Interviewer: What is the target, and where on it does the binder sit?

Designer: It is RecU from Bacillales, a Holliday junction resolvase: an enzyme that cuts the four-way DNA junctions formed during recombination. The sequence may be a single domain of it. The binder is a nanobody, numbered sequentially along its chain. Everything said here about structure or binding is a model's output; none of it has been measured.

Interviewer: Here are the two starting sequences.
Target: MYKGRAIAFEAKSTENPTRFDLKNIAHHQLDYLEKAEKMGAICFFLIEFSKDKSVFAVPLSVIQSHIRMSHQPKGKKSIPRADFDIYGHLVDQTERAPVDYLIHR
Starting nanobody: DVQLVESGGGLVNPGGSLRLSCAASGRTSSIRAMGWFRQAPGKEREFVVAIIGGRFPIDAVSLEGRFTISRDNAKNTVYLQINSLRPEDTAVYYCASTSSNGIIVVNDQPNYDYWGQGTLVTVSS

Here is the predicted structure of the unmutated complex.
Amino acid sequence: MYKGRAIAFEAKSTENPTRFDLKNIAHHQLDYLEKAEKMGAICFFLIEFSKDKSVFAVPLSVIQSHIRMSHQPKGKKSIPRADFDIYGHLVDQTERAPVDYLIHR
Amino acid sequence: DVQLVESGGGLVNPGGSLRLSCAASGRTSSIRAMGWFRQAPGKEREFVVAIIGGRFPIDAVSLEGRFTISRDNAKNTVYLQINSLRPEDTAVYYCASTSSNGIIVVNDQPNYDYWGQGTLVTVSS
Repeated sequence: MYKGRAIAFEAKSTENPTRFDLKNIAHHQLDYLEKAEKMGAICFFLIEFSKDKSVFAVPLSVIQSHIRMSHQPKGKKSIPRADFDIYGHLVDQTERAPVDYLIHR
Repeated sequence: DVQLVESGGGLVNPGGSLRLSCAASGRTSSIRAMGWFRQAPGKEREFVVAIIGGRFPIDAVSLEGRFTISRDNAKNTVYLQINSLRPEDTAVYYCASTSSNGIIVVNDQPNYDYWGQGTLVTVSS
């Protein structure tokens, strides 16, 4: 266990270069990760923008925040690419594990 | 199905280095993550390091960064570089992979579908 905590993830890909639609996240996947997080796991998504092959590690909390906002009147049903640059972690093929980043988000 | 074969184990002096290899064959396009575990005599098998999607490494903090996972251009072989070897690193090292389509707990051995036979690393005391 990393620092005594399980590390759980789900991988997703999108062909849309400007946003990630929240409907791509199945309710069962979200429910599992939320339960794991309550039990102390470090939970995240790996999201690929396939057109430029970029991959972001995105904390579960960021996904949850966007889902909550999507339920508001006129709320967006997607995460704009710019939000990945702000709240995600771009995975670099040459870097060591960025798990500490995920812990603080 | 996926077959995994480790190699590179042996006897090494403290402070030395060793590189273990894990060659994957079979349905390798289904692999979502590969990892290394180890089992010292009388101890339970423990997580060492993993690589997710061939690009995102995760290592055990207690190993102080001495263990580095990488994948070659063929993408069917992962390596474990072990530096600054200590006698407590003596163990059988196992390669494992998972092809699960769902959520993966990458540092927990039940999440791995396929396992190699293990390769013994002995660090003289």
What does the modelled site look like?

Designer: Much of it is greasy. Target residues F44, L46, A57, V91 and P98 form a patch that receives F56 of the binder's CDR2, with I52 beside it on F9 and L46. R55, also in CDR2, reaches target residues K53, V55 and Q93. In CDR3, I104 and V106 pair backbone to backbone with the target strand at F9 and I7, I103 packs on Q29, Y32 and L33, and the N107 side chain hydrogen-bonds to the backbone of R5 and I7. That design is the first reference.

Interviewer: Is binding to the target worse or better with D59I+N107R, one replacement in CDR2 and one in CDR3?

Designer: Worse, by prediction, so the reference stays. D59 only grazes target residues Y2, R96 and A97, while N107 holds the backbone of R5 and I7 and packs on M1, A6 and I7. The model finds no dependable placement for the variant. Arginine is larger than asparagine and charged, which may not suit that snug spot, but the two replacements can't be separated.

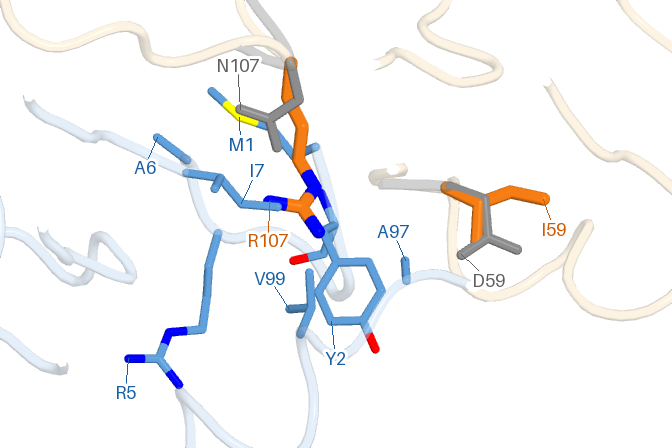
Close-up of N107R and D59I laid onto the earlier design's pose, with old side chains gray, new ones orange and target residues, including R5, A6 and I7, in blue. In every panel, a dashed line is a polar contact in that particular model; the description keeps to bonds found in a majority of the models.

Interviewer: Would the R55G variant, in CDR2, outcompete the reference for the target?

Designer: Yes, plausibly it would; it is predicted to be better and becomes the new reference. R55 hydrogen-bonds through its side chain to the backbone of target K53 and packs on V55 and Q93. Glycine gives all that up and merely skims V91, D92 and Q93. In exchange, the binder's I52 gains F44 and its F56 gains L102. Perhaps removing a bulky, charged side chain lets these greasy neighbours settle better.

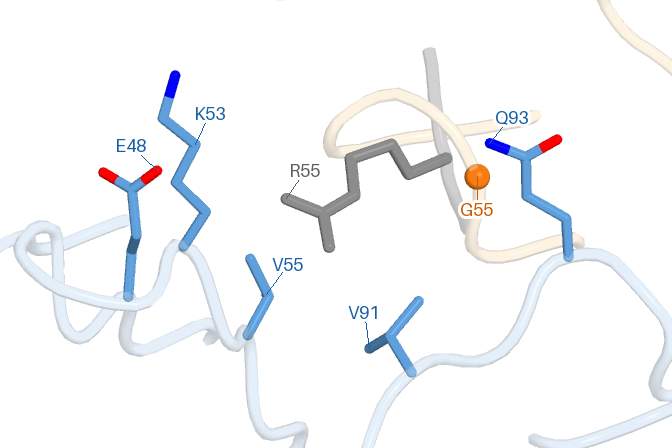
Close-up of R55G, with target residues K53, V55, V91 and Q93 among those drawn.

Interviewer: Would I52L+P57K, both in CDR2, likely compromise the binder's hold on the target?

Designer: Unlikely; the predicted hold improves, and this pair is carried forward. L52 covers the same target residues as I52 did: F9, F44 and L46. P57 packs on P98, whereas K57 turns to Q93, packing on it and hydrogen-bonding to its backbone through the side chain. F56 also picks up L46. The new polar contact may help, though the pair shares the credit.

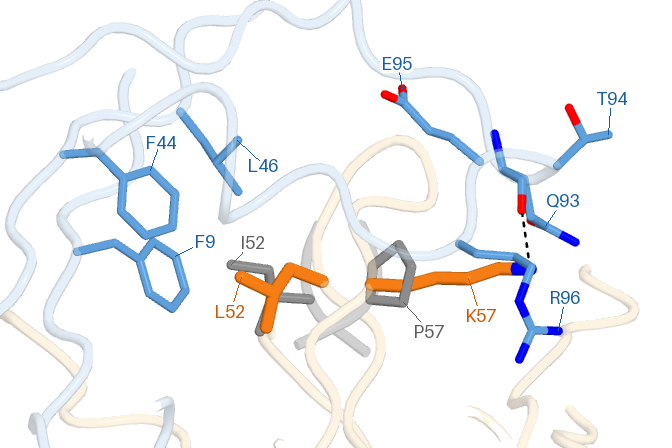
Close-up of P57K and I52L, with target residues F9, F44, L46 and Q93 among those drawn.

Interviewer: Any binding penalty from I104L, in CDR3?

Designer: Yes, a predicted penalty, and the reference stays. Yet the listed contacts don't change: both I104 and L104 pair backbone to backbone with target F9 and pack on it. The two side chains are equally greasy and differ only in shape, so the contacts leave the drop unexplained.

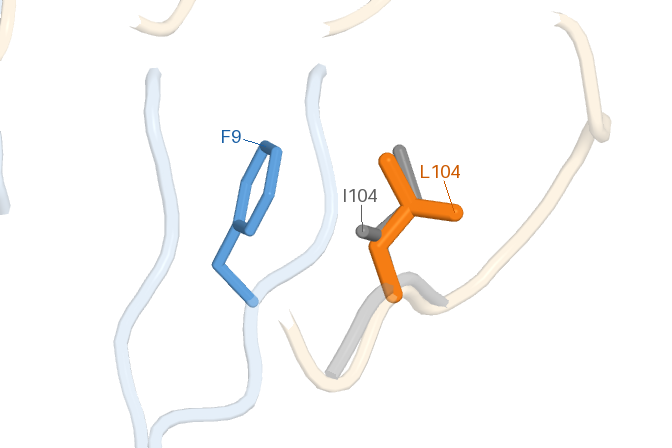
Close-up of I104L beside target residue F9.

Interviewer: Is the G53S+G54D variant, again in CDR2, an improvement over the reference for binding the target?

Designer: No, it's a large step backward by prediction, and it is set aside. G53 lies lightly against target residues L46, V55 and V91, and G54 against V55, V91 and Q93. With serine and aspartate there, the model has no pose it trusts. Both are bigger and more polar than glycine, and aspartate adds charge, a likely poor match for the valines. Which one does more harm is unknown.

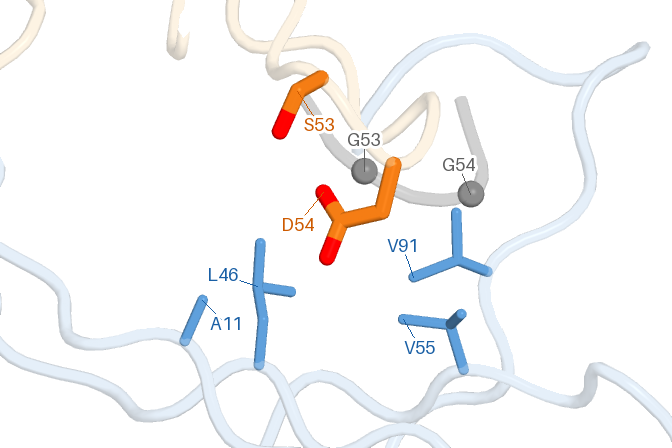
Close-up of G54D and G53S, with target residues A11, L46, V55 and V91.

Interviewer: Is binding worse or better with G54L+F56Y?

Designer: Far worse, the model predicts, so the reference is unchanged. F56 is the centrepiece of CDR2, packed against target residues F44, L46, A57, V91, P98, V99 and L102. Tyrosine keeps the ring but adds a polar hydroxyl, which may sit badly in such greasy surroundings. Leucine at 54 also adds bulk where glycine lies close to the target. No reliable pose emerges, and the blame can't be divided.

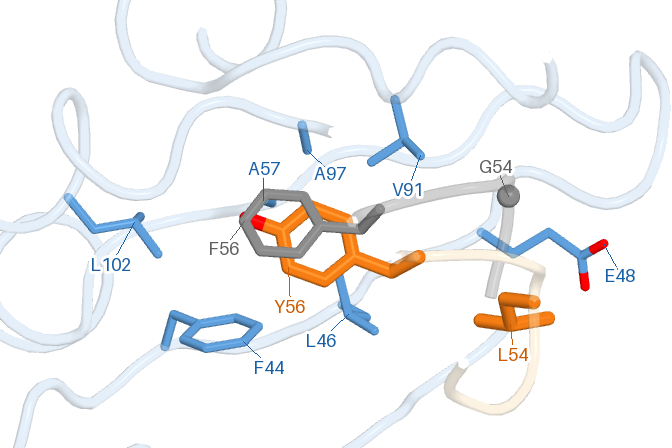
Close-up of F56Y and G54L, with target residues F44, L46, A57, V91 and L102 among those drawn.

Interviewer: Would the G53N+K57G variant outcompete the reference?

Designer: No, it would plausibly lose, and by a wide predicted margin; the reference stays. N53 touches only L46 of the three target residues G53 lies against. G57 drops the lysine's contacts with Q93, since glycine has no side chain to make them. F56 gains A97 but loses P98 and V99. V105 and V106 add packing on A6 and F9, evidently not enough to compensate.

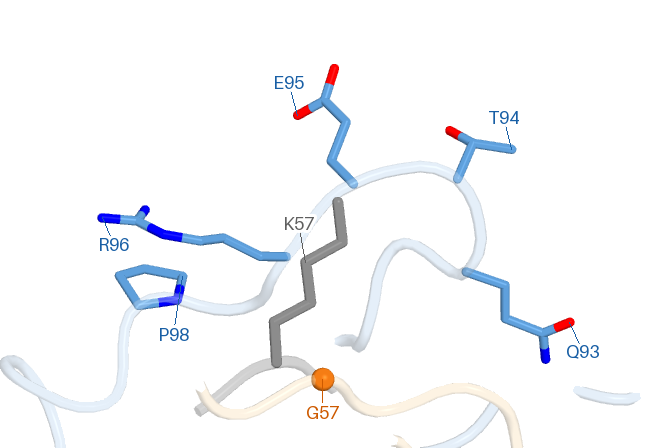
Close-up of K57G, with target residues Q93, T94, E95, R96 and P98.

Interviewer: Would L52Y+G53S likely compromise the hold on the target?

Designer: Yes, severely, according to the prediction, and neither replacement is kept. L52 packs on target residues F9, F44 and L46, with G53 tucked in next to it. Tyrosine is larger and carries a hydroxyl, so it may not fit where leucine does. The model can't place the variant convincingly, and serine at 53 may share the fault.

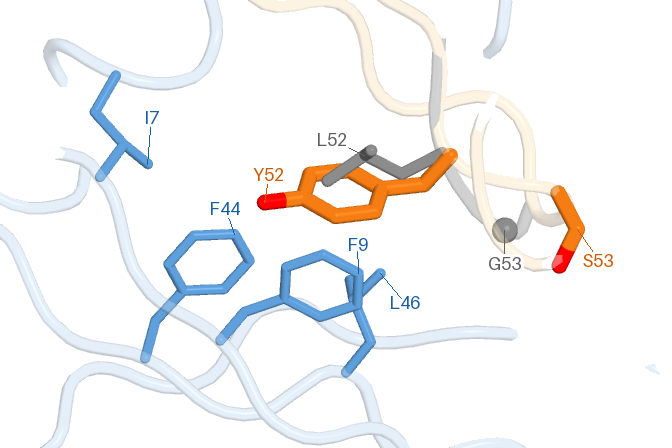
Close-up of L52Y and G53S laid onto the earlier design's pose, with target residues I7, F9, F44 and L46.

Interviewer: Any binding penalty from L52I+N107L, which spans CDR2 and CDR3?

Designer: Yes, a heavy one by prediction, so the reference holds. L52I restores the starting residue at 52. At 107, leucine has no polar group with which to replace asparagine's side-chain hydrogen bonds to the backbone of target R5 and I7. That loss is a reasonable suspect, but the variant has no dependable pose and the pair isn't separated.

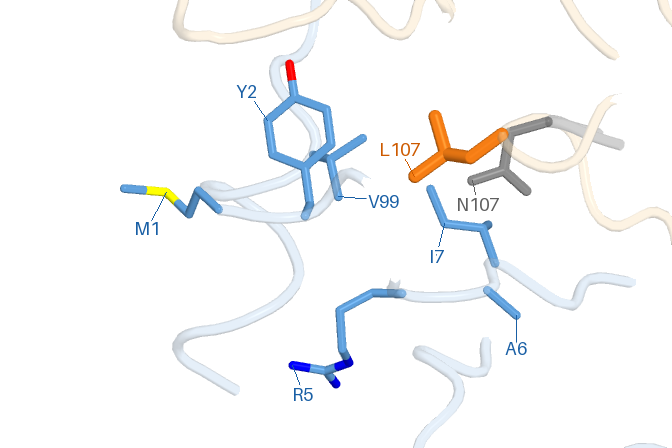
Close-up of N107L, with target residues M1, R5, A6 and I7 among those drawn.

Interviewer: Is the R32K+N111S variant, with one replacement in CDR1 and one in CDR3, an improvement over the reference?

Designer: Yes, a predicted improvement, and it becomes the new reference. R32 lightly touches target F9; K32 does the same and adds A11. Position 111 has no lasting target contact before or after. Elsewhere V106 gains packing on F9, while I103 loses its packing on E10. These are small shifts that don't clearly explain the gain, and neither replacement can claim it alone.

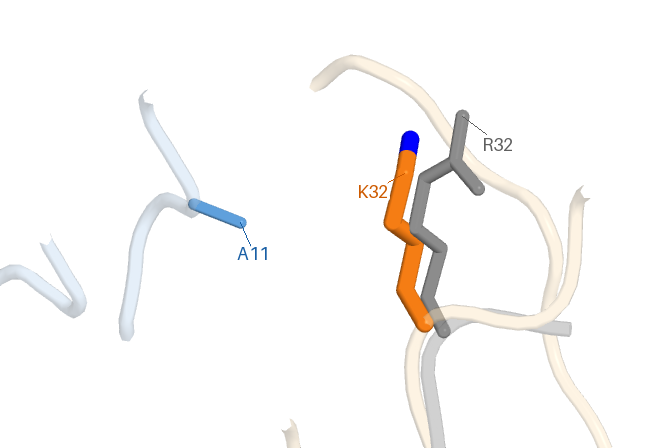
Close-up of R32K near target residue A11.

Interviewer: Position 32 again: is binding worse or better with K32W?

Designer: Worse, by prediction, so lysine stays. That may surprise, because W32 packs on target residues F9, A11 and L46, where K32 only brushes the first two, and I103 regains E10. But F56 loses its packing on L46. One inference is that the big tryptophan ring crowds that region, costing the neighbouring phenylalanine some of its place.

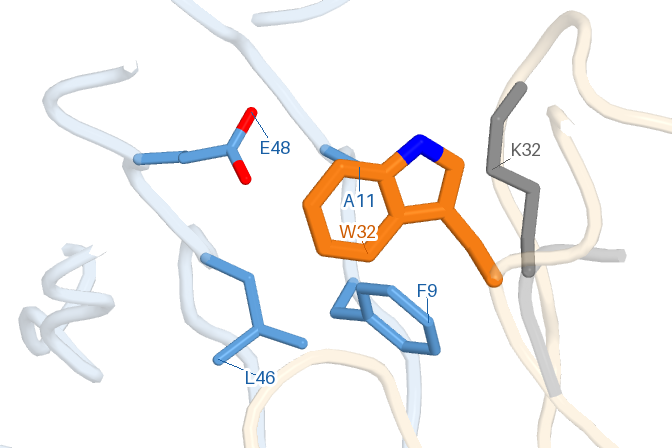
Close-up of K32W, with target residues F9, A11, L46 and E48.

Interviewer: Would the N101D+I103T variant, both in CDR3, outcompete the reference?

Designer: No, it would plausibly lose badly, and the reference stays. I103 makes a backbone hydrogen bond to target E10 and packs on Q29, Y32 and L33. T103 bonds to E10 through its side chain instead, and keeps only L33 of those three packing partners. D101 sits near E10, so two negative charges may repel. A new salt bridge between the binder's D59 and target R96 doesn't rescue the prediction.

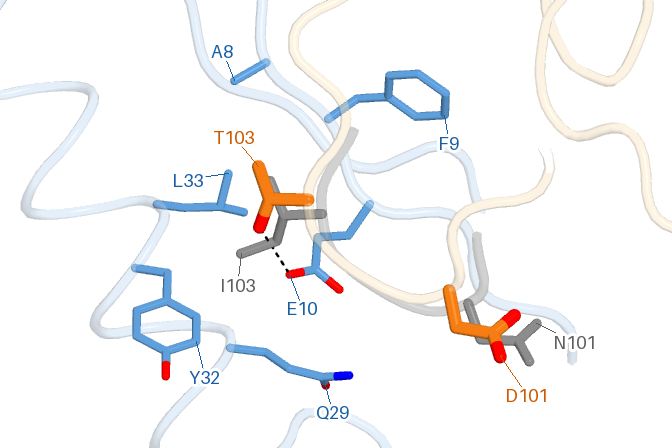
Close-up of I103T and N101D, with target residues E10, Q29, Y32 and L33 among those drawn.

Interviewer: Would Q109D, also in CDR3, likely compromise the hold?

Designer: Unlikely; the predicted hold stays about the same, and the reference is kept. Neither Q109 nor D109 makes a steady target contact. Even an added negative charge seems to matter little this far from the interface.

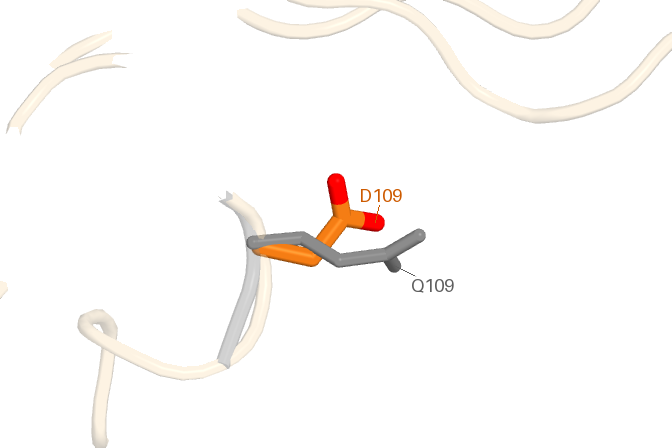
Close-up of Q109D, with no target residue near enough to be drawn.

Interviewer: Any binding penalty from D59Y+N107L?

Designer: Yes, a large predicted penalty, and the reference stands. D59 has no steady contact in the current reference, while N107 still hydrogen-bonds to the backbone of target R5 and I7 and packs on A6 and I7. Leucine can't replace those side-chain bonds, which may be part of the trouble. With no trustworthy pose, the share due to tyrosine at 59 stays open.

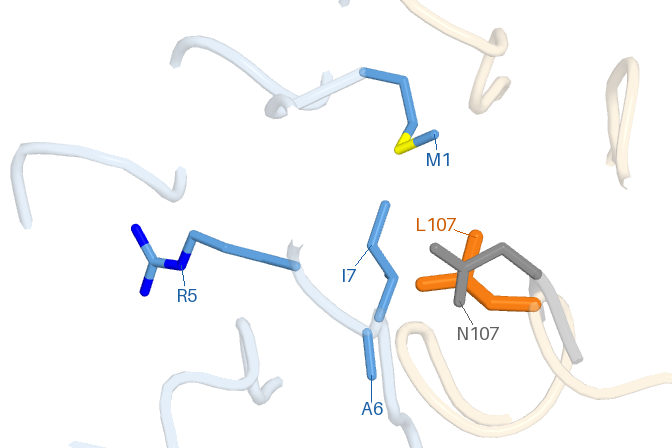
Close-up of N107L laid onto the earlier design's pose, with target residues M1, R5, A6 and I7.

Interviewer: Is G53H+F56N, back in CDR2, an improvement over the reference?

Designer: No, it's a big step backward by prediction, and it goes no further. N56 abandons the whole greasy patch and hydrogen-bonds to target E48 and the backbone of K53. H53 finds no steady contact. The binder shifts on the target, and I103 loses its backbone bond to E10 and its packing on Q29. Swapping a large aromatic for a small polar residue probably removes an anchor, though histidine's added bulk may contribute.

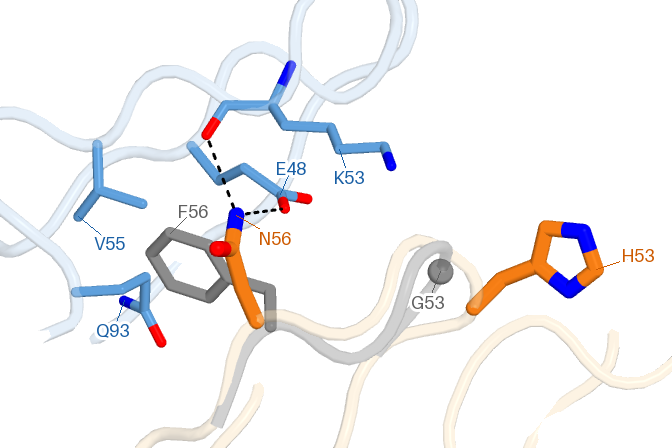
Close-up of F56N and G53H, with the old binder laid onto the new pose and target residues E48, K53, V55 and Q93.

Interviewer: Is binding worse or better with L52I+G102S, in CDR2 and CDR3?

Designer: Far worse, the model predicts, so leucine and glycine stay. I52 packs on the same target residues as L52: F9, F44 and L46. S102 touches E10 but no longer F9. The visible losses lie elsewhere: F56 gives up L102, and I103 its backbone bond to E10. D59 gains a salt bridge with R96. The contacts don't show which replacement is responsible.

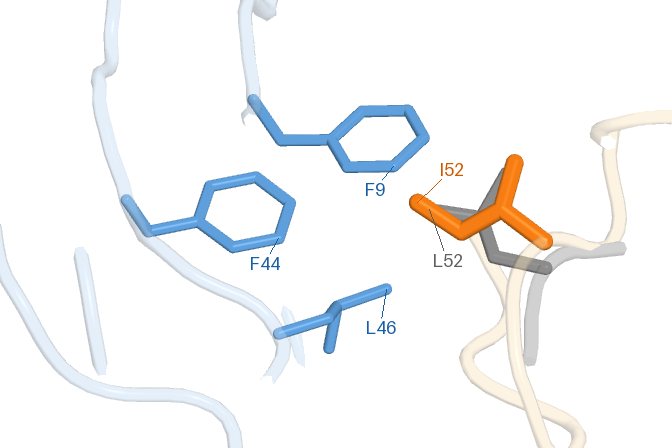
Close-up of L52I, with target residues F9, F44 and L46.

Interviewer: Would the K57R+I103T variant outcompete the reference?

Designer: Plausibly not; they look evenly matched, and the reference is retained. R57 swaps the lysine's bond to the backbone of target Q93 for bonds to the backbone of T94 and E95, but sits near R96, a like charge. T103 keeps the backbone bond to E10 and adds a side-chain one, while losing Q29. F56 also loses L102. Gains and losses may roughly cancel.

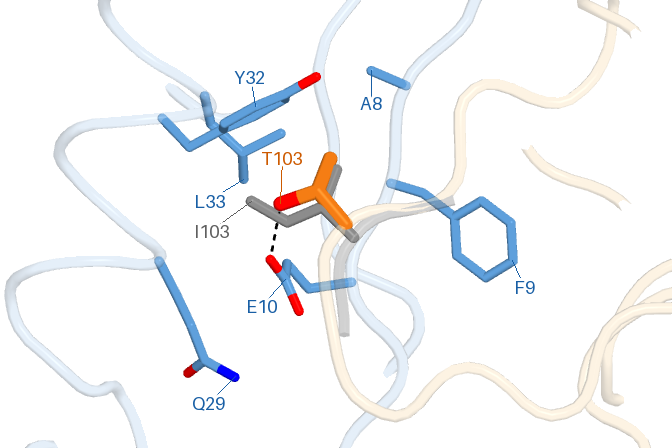
Close-up of I103T, with target residues E10, Q29, Y32 and L33 among those drawn.

Interviewer: Would I104T+V105A, neighbours in CDR3, likely compromise the hold?

Designer: Yes, and severely, by prediction; the reference is unchanged. I104's backbone pairing with target F9 and its packing there both vanish, leaving T104 with faint touches on I7, A8 and Y32. A105 does pack on A6. The binder shifts, and I103 loses its backbone bond to E10 along with Q29 and L33. Threonine is less greasy than isoleucine, which may weaken this anchor, but alanine came with it.

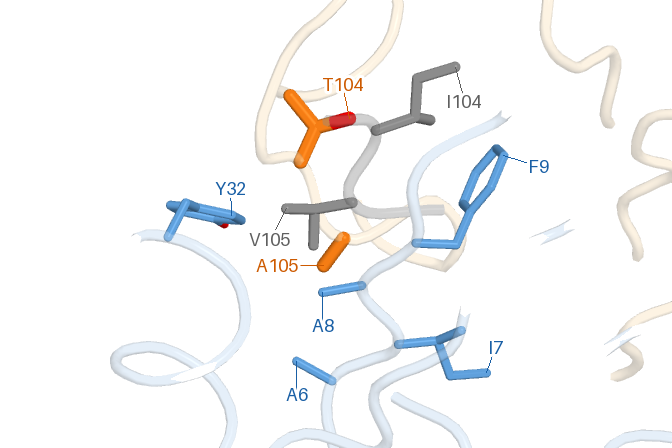
Close-up of I104T and V105A, with target residues A6, I7, A8, F9 and Y32.

Interviewer: So which design ends up on top?

Designer: The reference carrying R32K, I52L, R55G, P57K and N111S. It is predicted to be far better than the start, with a confidently modelled interface.
Final nanobody: DVQLVESGGGLVNPGGSLRLSCAASGRTSSIKAMGWFRQAPGKEREFVVAILGGGFKIDAVSLEGRFTISRDNAKNTVYLQINSLRPEDTAVYYCASTSSNGIIVVNDQPSYDYWGQGTLVTVSS

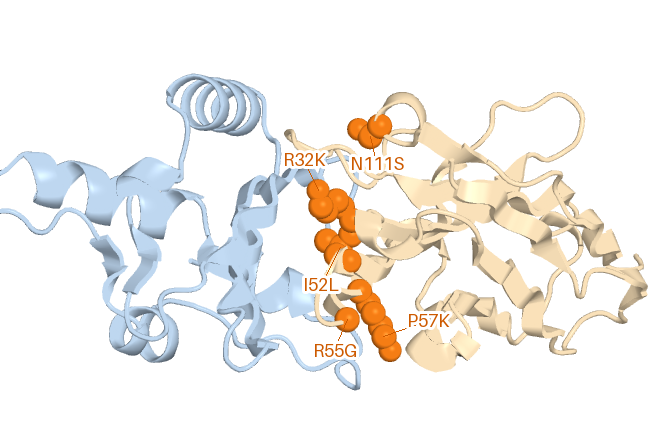
The whole final complex, with the target in pale blue, the binder in pale orange and the side chains that differ from the start as orange spheres.

Interviewer: What does this target want from a binder?

Designer: The predictions favor a greasy CDR2 anchor: phenylalanine at 56, set among target residues F44, L46, A57, V91, P98, V99 and L102, with leucine at 52 on F9, F44 and L46. Tyrosine and asparagine at 56 both fared far worse, as did tyrosine and isoleucine at 52, though always with a second replacement.

Around that anchor, they favor small residues. Glycine at 55 is the clearest case, since R55G was tried alone. Every variant that filled 53 or 54 ranked far worse, but each carried another change. At 57, a long, positively charged side chain that reaches the target backbone looks suitable: lysine arrived with a gain, and arginine came out level in its pair.

In CDR3, keep isoleucine at 104, where even leucine alone was predicted to be worse, and asparagine at 107, whose side chain holds the backbone of R5 and I7. Arginine and leucine at 107 both did poorly, always in company. Isoleucine at 103 is a sound default, but threonine is not ruled out: it sat in one far weaker pair and one even one.

Avoid tryptophan at 32, and be wary of negative charge near target E10, a caution that rests on a single pair. Position 109, away from the interface, appears tolerant. The broader lesson is that new contacts count for little if they disturb the phenylalanine anchor or the CDR3 strand pairing.